# Shaping a minibinder for the PCSK9 Inhibitor I9 domain

The target is the Inhibitor I9 domain of proprotein convertase subtilisin/kexin type 9 (PCSK9) from the bonobo, Pan paniscus. The site spans strands and loops, mixing hydrophobic side chains with histidines and acidic residues.

Target sequence: TYVVVLKEETHLSQSERTARRLQAQAAHRGYLTKILHVFHGLLPGFLVKMSGDLLELALKLPHVDYIEEDSSV

Starting helical minibinder: SLRELKKRRERVMNWIRRTARAHGNPALERKFLASFDDFFLQILKASSNYSTRMLLVEAMRRRVEKRVPRALAQ

Here is the predicted structure of the unmutated complex.
Amino acid sequence: TYVVVLKEETHLSQSERTARRLQAQAAHRGYLTKILHVFHGLLPGFLVKMSGDLLELALKLPHVDYIEEDSSV
Amino acid sequence: SLRELKKRRERVMNWIRRTARAHGNPALERKFLASFDDFFLQILKASSNYSTRMLLVEAMRRRVEKRVPRALAQ
């Protein structure tokens, strides 16, 4: 599970769109993803269950600040 | 544990209070405390997993420590 943190001025609609873009691009590569939650306000971003193979793809998405891995799940 | 998560929450809230009060800015104090509380509720809704919640609290702490001083400088 990964926390994708977006840049601080990212609006909720942009966060939602970025999460859906990740899903679409992952699906084209044969990967399953699940968006668990999309955060708004102080820390724009989303929580996603996905393979670590997708990290390079995710880092290239618009508005991404950084990504944290929760390897315990 | 929820107890340790609440301790981390309280440490960040206290930092916001101290920092805003040092600049005599109660409006900013209220704004950031409310924003932090709202995001904490989002964390609880997003996951029941302790390590996920702790990662999110830490990410939020980092954001607050950048945003509060910048807002006070305006």
């Amino acid at each position: 599970t990964y926390v994708v943190v977006l840049k601080e001025e990212t609006h909720l609609s942009q966060s939602e769109r970025t999460a859906r873009r990740l899903q679409a691009q992952a699906a084209h590569r044969g990967y399953l993803t699940k968006i668990l939650h999309v955060f708004h306000g102080l820390l724009p971003g989303f929580l996603v269950k996905m393979s670590g193979d997708l990290l390079e793809l995710a880092l290239k998405l618009p508005h991404v600040d950084y990504i944290e891995e929760d390897s315990s799940v | 544990s929820l107890r340790e998560l609440k301790k981390r929450r309280e440490r960040v809230m206290n930092w916001i209070r101290r920092t805003a009060r040092a600049h005599g800015n109660p409006a900013l104090e209220r704004k950031f405390l409310a924003s932090f509380d709202d995001f904490f509720l989002q964390i609880l809704k997003a996951s029941s997993n302790y390590s996920t919640r702790m990662l999110l609290v830490e990410a939020m702490r980092r954001r607050v420590e950048k945003r509060v001083p910048r807002a006070l400088a305006q």

All structures and outcomes here are computed rather than measured, with each effect judged by comparing predicted interfaces. Each variant makes substitutions in the baseline, the best binder design so far, and they carry forward only if the variant outranks it.

## Variant 1

Problem: What do Val12Thr, Phe32Leu and Asn49Ser do to the starting design?

Solution: They make a poorer predicted binder. Binder position 12 has no steady target contact, Leu32 loses a light touch on target Leu42, and the shorter Ser49 no longer grazes target Ser72 and Val73. Nearby hydrogen bonds to target Asp70 and Ser72 also disappear, but no single cause is isolated.

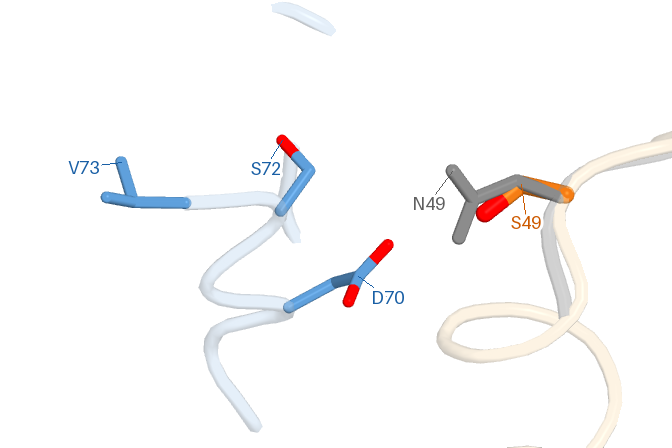
Asn49Ser with target Asp70, Ser72 and Val73, showing the old side chain in gray, the new in orange and target residues in blue. Throughout, dashed lines are the polar contacts of just the one model drawn; the text goes by what most predictions agree on, which may be fewer bonds.

## Variant 2

Problem: How does the binder fare with Asp38Thr, Gln42Val and Ala46Tyr in helix 2?

Solution: The predicted loss is large, and the binder cannot be placed reliably. In the baseline, Gln42 hydrogen-bonds to the target's His40 backbone, while Ala46 sits against target His37 and Phe39. Losing the polar side chain or crowding the small one may be responsible.

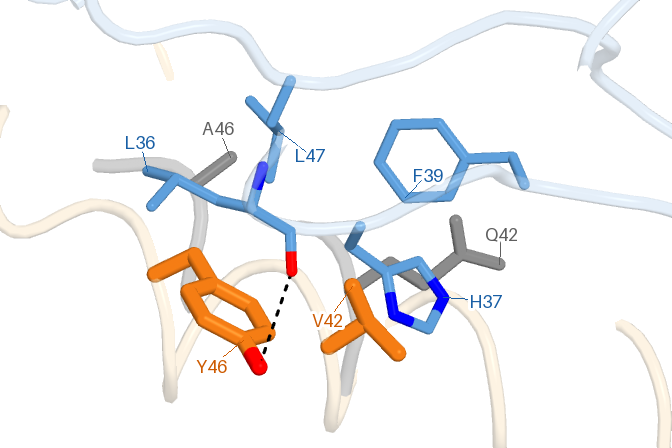
Ala46Tyr and Gln42Val with target Leu36, His37, Phe39 and Leu47, the old binder overlaid on the new pose.

## Variant 3

Problem: What follows from Phe39Val and Ala46Asn?

Solution: Predicted binding is about the same. Binder position 39 shifts from target Phe39 and Leu43 to Leu42, and Asn46 hydrogen-bonds to target His37. Binder Ile43 now covers target Phe39, perhaps compensating for the missing ring.

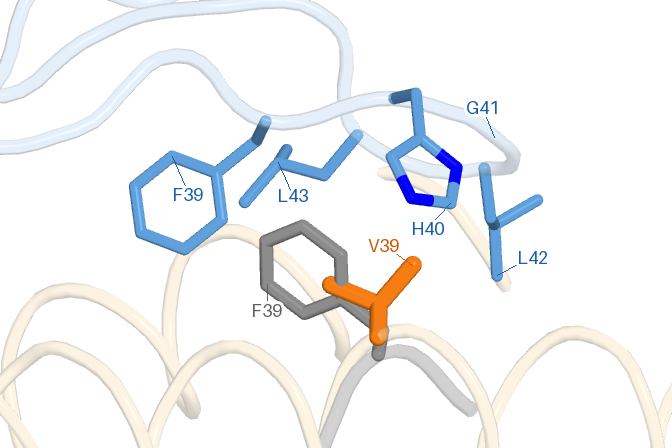
Phe39Val with the target stretch from Phe39 to Leu43.

## Variant 4

Problem: Do Asp38Leu, Thr52Lys and Arg67Lys change the picture?

Solution: They are predicted to impair binding severely, leaving no trustworthy pose. The baseline's Thr52 rests on target Leu47 and hydrogen-bonds to Asp70. A long, charged lysine may fit poorly there, though the substitutions facing target His40 and Glu8 could contribute.

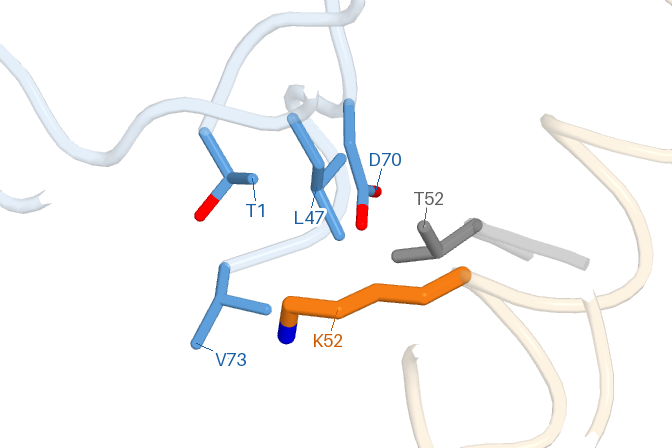
Thr52Lys with target Thr1, Leu47, Asp70 and Val73.

## Variant 5

Problem: What happens when Ser35Leu accompanies Asn49Ser?

Solution: The prediction hardly moves. Binder position 35 only brushes target Leu42 either way. The hydrogen bonds to target Asp70 and Ser72 lost in variant 1 vanish again, so they seem insufficient to explain that earlier loss.

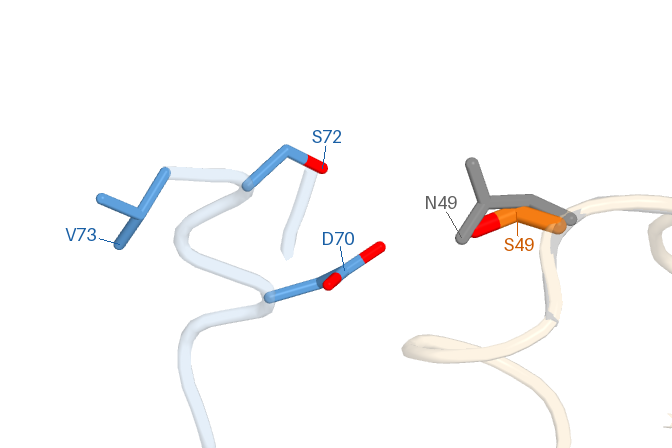
Asn49Ser with target Asp70, Ser72 and Val73.

## Variant 6

Problem: How do Thr52Val and Arg63Ala in helix 3 compare with the baseline?

Solution: Predicted binding holds level. Binder Val52 gives up hydrogen bonds to target Asp70 but lies against it, Thr1 and Leu47. Ala63 forfeits backbone hydrogen bonds and a salt bridge to target Asp65. New hydrogen bonds from binder Gln42 and Arg67 may offset this.

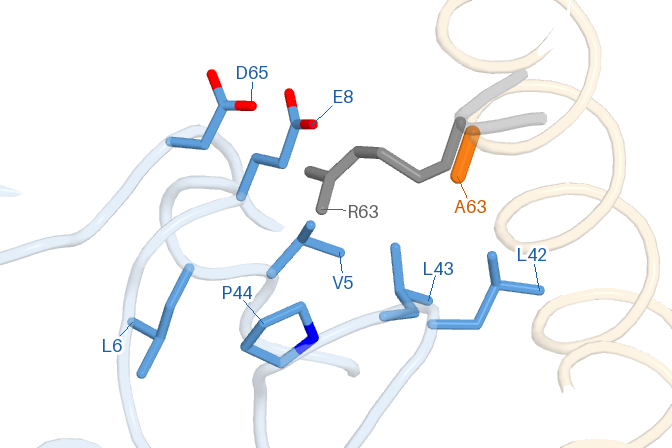
Arg63Ala with target residues including Leu6, Glu8, Leu42, Leu43 and Asp65.

## Variant 7

Problem: What is the effect of Lys45Glu and Ala59Ile?

Solution: This is a better predicted binder and becomes the baseline. Where binder Ala59 meets only target Leu43, isoleucine also reaches Val3 and Glu68. Glu45 makes less contact with target His37 than lysine does. Fuller hydrophobic packing at 59 is a plausible cause, although neither substitution is tested alone.

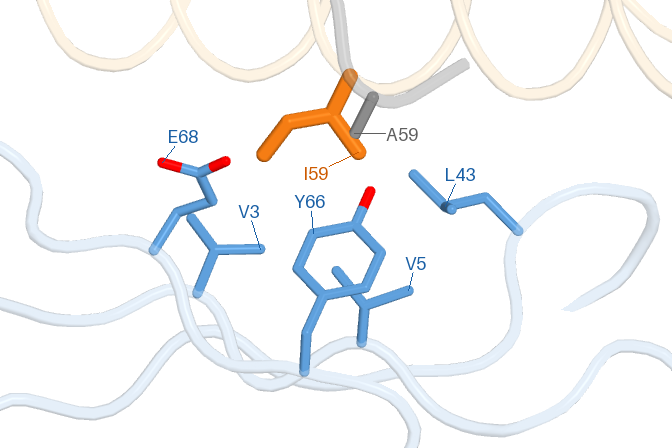
Ala59Ile with target Val3, Val5, Leu43, Tyr66 and Glu68.

## Variant 8

Problem: Where do Gln42Glu, Ser51Ile and Leu55Asn take the new baseline?

Solution: They bring a large predicted loss, despite added hydrogen bonds. Binder Glu42 gains one to target His37, and Asn55 replaces leucine's packing against target Asp70 with another, while Ile51 merely skims the surface. The salt bridge from binder Arg67 to target Glu8 disappears. Polar groups must shed water to pair, so the new bonds may not repay the lost packing.

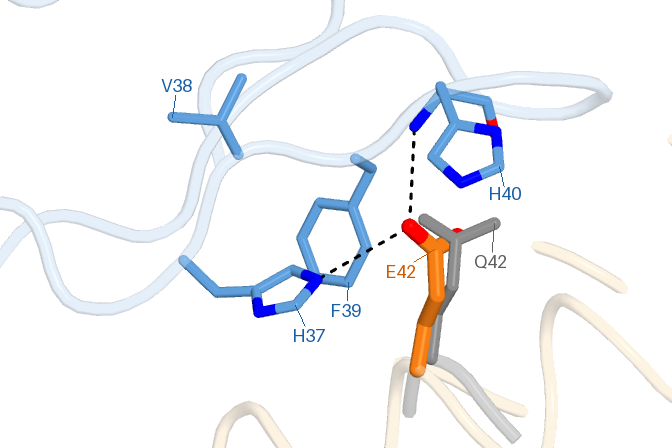
Gln42Glu with target His37, Val38, Phe39 and His40.

## Variant 9

Problem: What comes of Arg9Lys with Ser35Leu?

Solution: Modelled binding is essentially unchanged. Binder position 9 lies off the interface in helix 1, and position 35 rests against target Leu42 as either residue. Extra contact with that leucine from binder Phe36 and Phe39 brings no evident benefit.

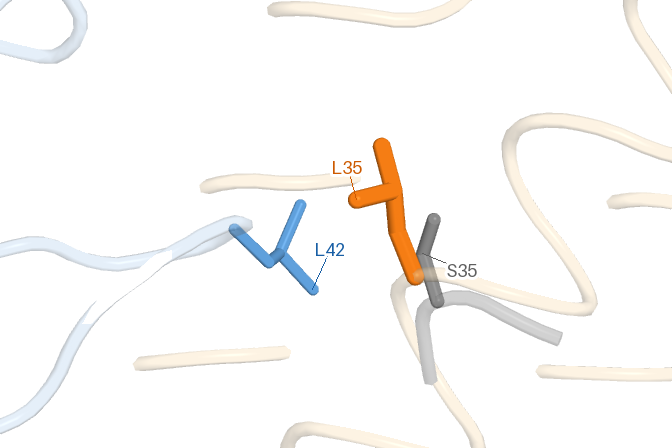
Ser35Leu with target Leu42.

## Variant 10

Problem: How do Ser35Leu, Thr52Val and Arg63Ala behave together?

Solution: They are predicted to improve binding, and all three join the baseline. Binder Leu35 covers target Gly41 as well as Leu42. Val52 nestles against target Leu47 and Asp70, while binder Ser51 takes over the hydrogen bond to Asp70. Ala63 sheds arginine's polar contacts. These substitutions appear in neutral variants earlier, so their value seems to depend on their company.

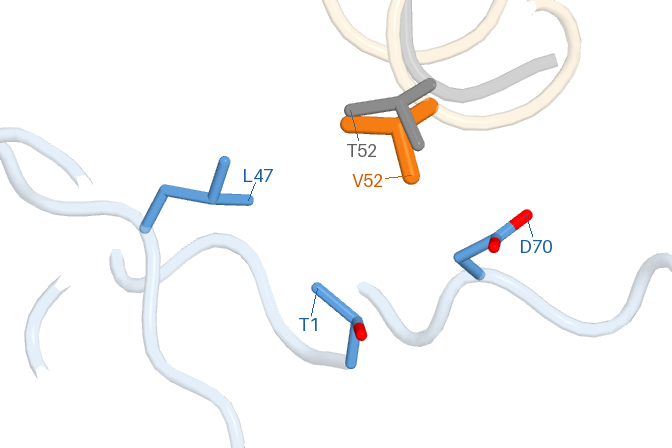
Thr52Val with target Thr1, Leu47 and Asp70.

## Variant 11

Problem: What do Phe32Met and Val52Arg do?

Solution: The result is a poorer predicted binder. Binder Arg52 gains a salt bridge to target Asp70 and a hydrogen bond to Thr1, but Met32 scarcely reaches target Leu42, and binder Leu55 leaves target Val3. Thinner packing, along with hydrogen bonds lost by binder Gln42 and Ser51, may outweigh the charge pairing.

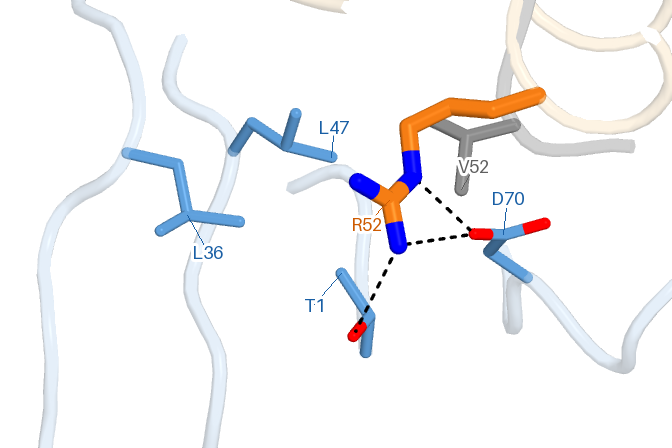
Val52Arg with target Thr1, Leu36, Leu47 and Asp70.

## Variant 12

Problem: How does the baseline respond to Lys6Ile, Val64Ala and Arg67Gln?

Solution: There is no clear predicted change. Binder position 6 is off the interface, and Ala64 loses contact with target Leu42. Gln67 keeps the hydrogen bond to that leucine's backbone but cannot form a salt bridge with target Glu8. Binder Lys66 supplies one, possibly compensating.

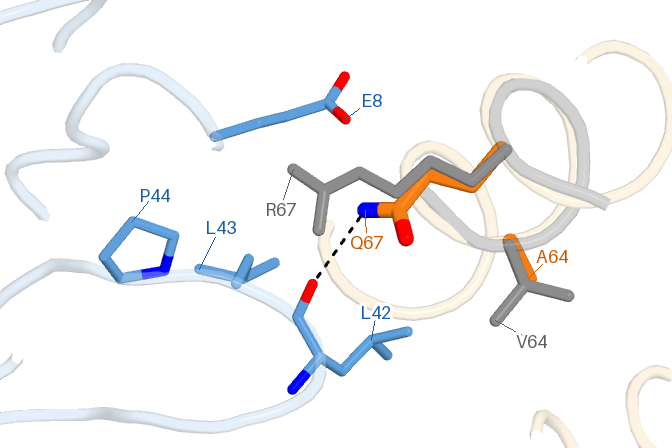
Arg67Gln and Val64Ala with target Glu8, Leu42, Leu43 and Pro44.

## Variant 13

Problem: What happens with Phe36Val and Arg70Glu?

Solution: They yield a predicted gain and are carried forward. The contacts do not readily explain it: binder position 36 only grazes target Leu42 either way, and Glu70 replaces a salt bridge with a like charge near target Glu8. Indirect changes may help, as binder Lys66 pairs with target Glu8, Ala63 settles on target Leu43, and Arg67 hydrogen-bonds to the target's Gly41 backbone.

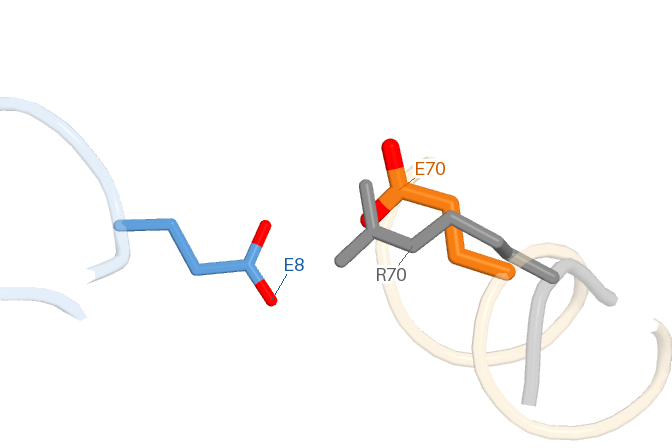
Arg70Glu with target Glu8.

## Variant 14

Problem: Do Val52His and Arg67Met shift the balance?

Solution: Predicted binding stays much the same. Binder His52 leaves target Leu47 and hydrogen-bonds to Thr1 and Asp70. Met67 exchanges arginine's salt bridge and backbone bonds for nonpolar contact with target Leu42. These trades may roughly cancel.

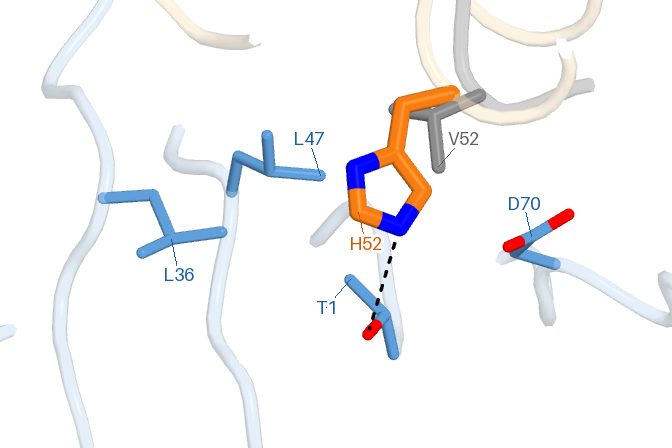
Val52His with target Thr1, Leu36, Leu47 and Asp70.

## Variant 15

Problem: What results from Phe32Tyr, Asp38Asn and Ala63Arg?

Solution: This is a comparable predicted binder. Tyr32 keeps a ring on target Leu42, and Asn38, like aspartate, only brushes target His40. Arg63 regains its hydrogen bond to the target's Leu42 backbone, perhaps offset by binder Ile59 losing contact with target Val5 and Leu43.

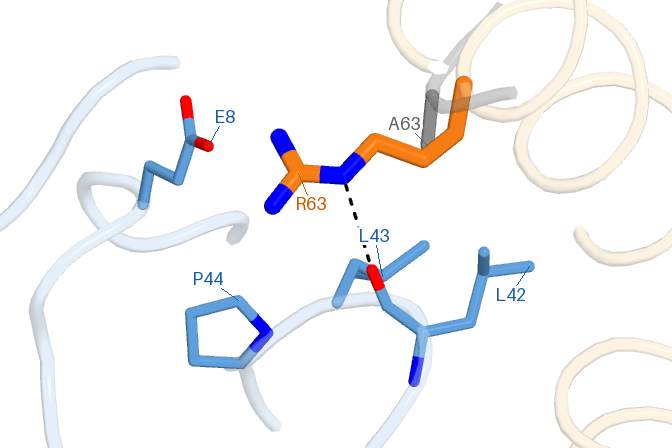
Ala63Arg with target Glu8, Leu42, Leu43 and Pro44.

## Variant 16

Problem: How do Lys6Ile and Asn49Asp fare?

Solution: The pair is predicted to be neutral. Binder position 6 still makes no steady contact. Asp49 puts a negative charge near target Asp70, which may be tolerated because this binder loop position sits at the fringe of the interface.

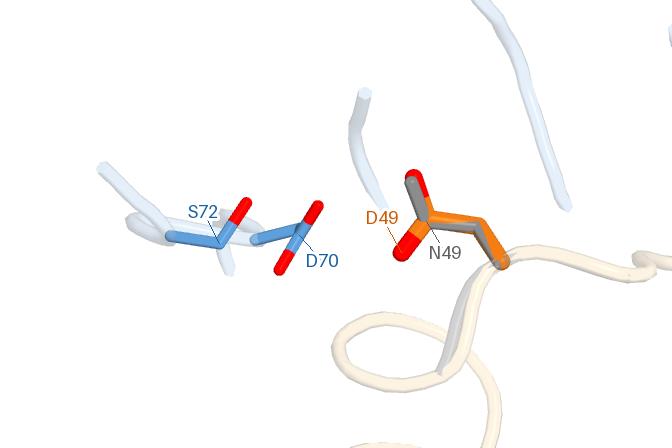
Asn49Asp with target Asp70 and Ser72.

## Variant 17

Problem: What is the effect of Leu35Ala, Val57Ile and Arg67Gln?

Solution: Predicted binding is little altered. Binder Ala35 loses target Gly41 but still meets Leu42, and position 57 stays off the interface. Gln67 drops the salt bridge yet keeps contact with target Glu8 and a hydrogen bond to the Leu42 backbone, which may suffice.

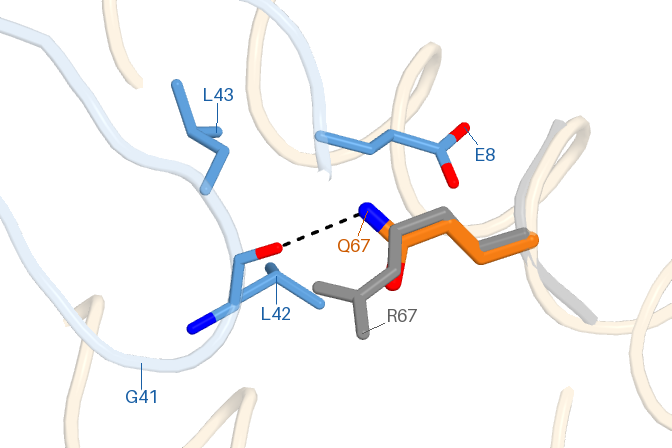
Arg67Gln with target Glu8, Gly41, Leu42 and Leu43.

## What this target wants

The best design is variant 13, a far better predicted binder than the start, with a confidently modelled interface. It carries Ser35Leu, Phe36Val, Lys45Glu, Thr52Val, Ala59Ile, Arg63Ala and Arg70Glu.

Final sequence: SLRELKKRRERVMNWIRRTARAHGNPALERKFLALVDDFFLQILEASSNYSVRMLLVEIMRRAVEKRVPEALAQ

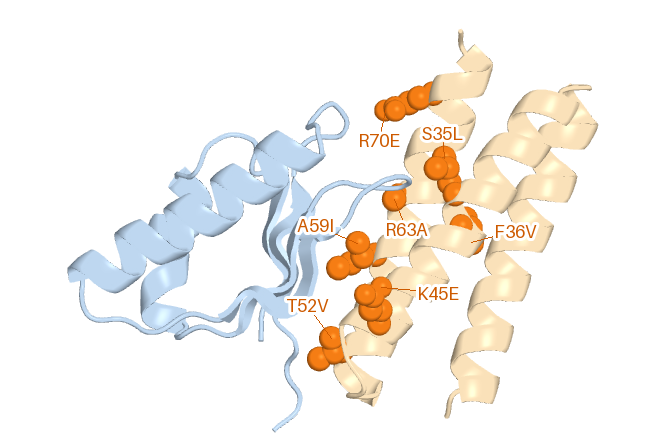
The final complex, with the target pale blue, the binder pale orange and side chains that differ from the start as orange spheres.

Because the substitutions come in groups, preferences at single positions are inferences. The predictions favor a hydrophobic center: binder Leu55, Leu56 and Ile59 together cover target Val3, Val5, Phe39 and Leu43. Target Leu42 is surrounded by binder Leu35, Phe39, Met60, Ala63, Val64 and, preferably, an aromatic ring at 32, though 35, 39 and 64 tolerate smaller side chains.

At the rim, they favor binder Gln42 hydrogen-bonding to target His37 and His40, a compact residue at 46, Ser51 by target Asp70 and Ser72, and valine or histidine at 52. Binder Lys66 or Arg67 can supply a positive partner for target Glu8.

Predicted losses accompany lysine or arginine at binder position 52, removal of the ring at 32, replacement of Gln42, tyrosine at 46, and isoleucine at 51 together with asparagine at 55. Overall, the predictions favor preserving close packing over trading it for extra hydrogen bonds or salt bridges.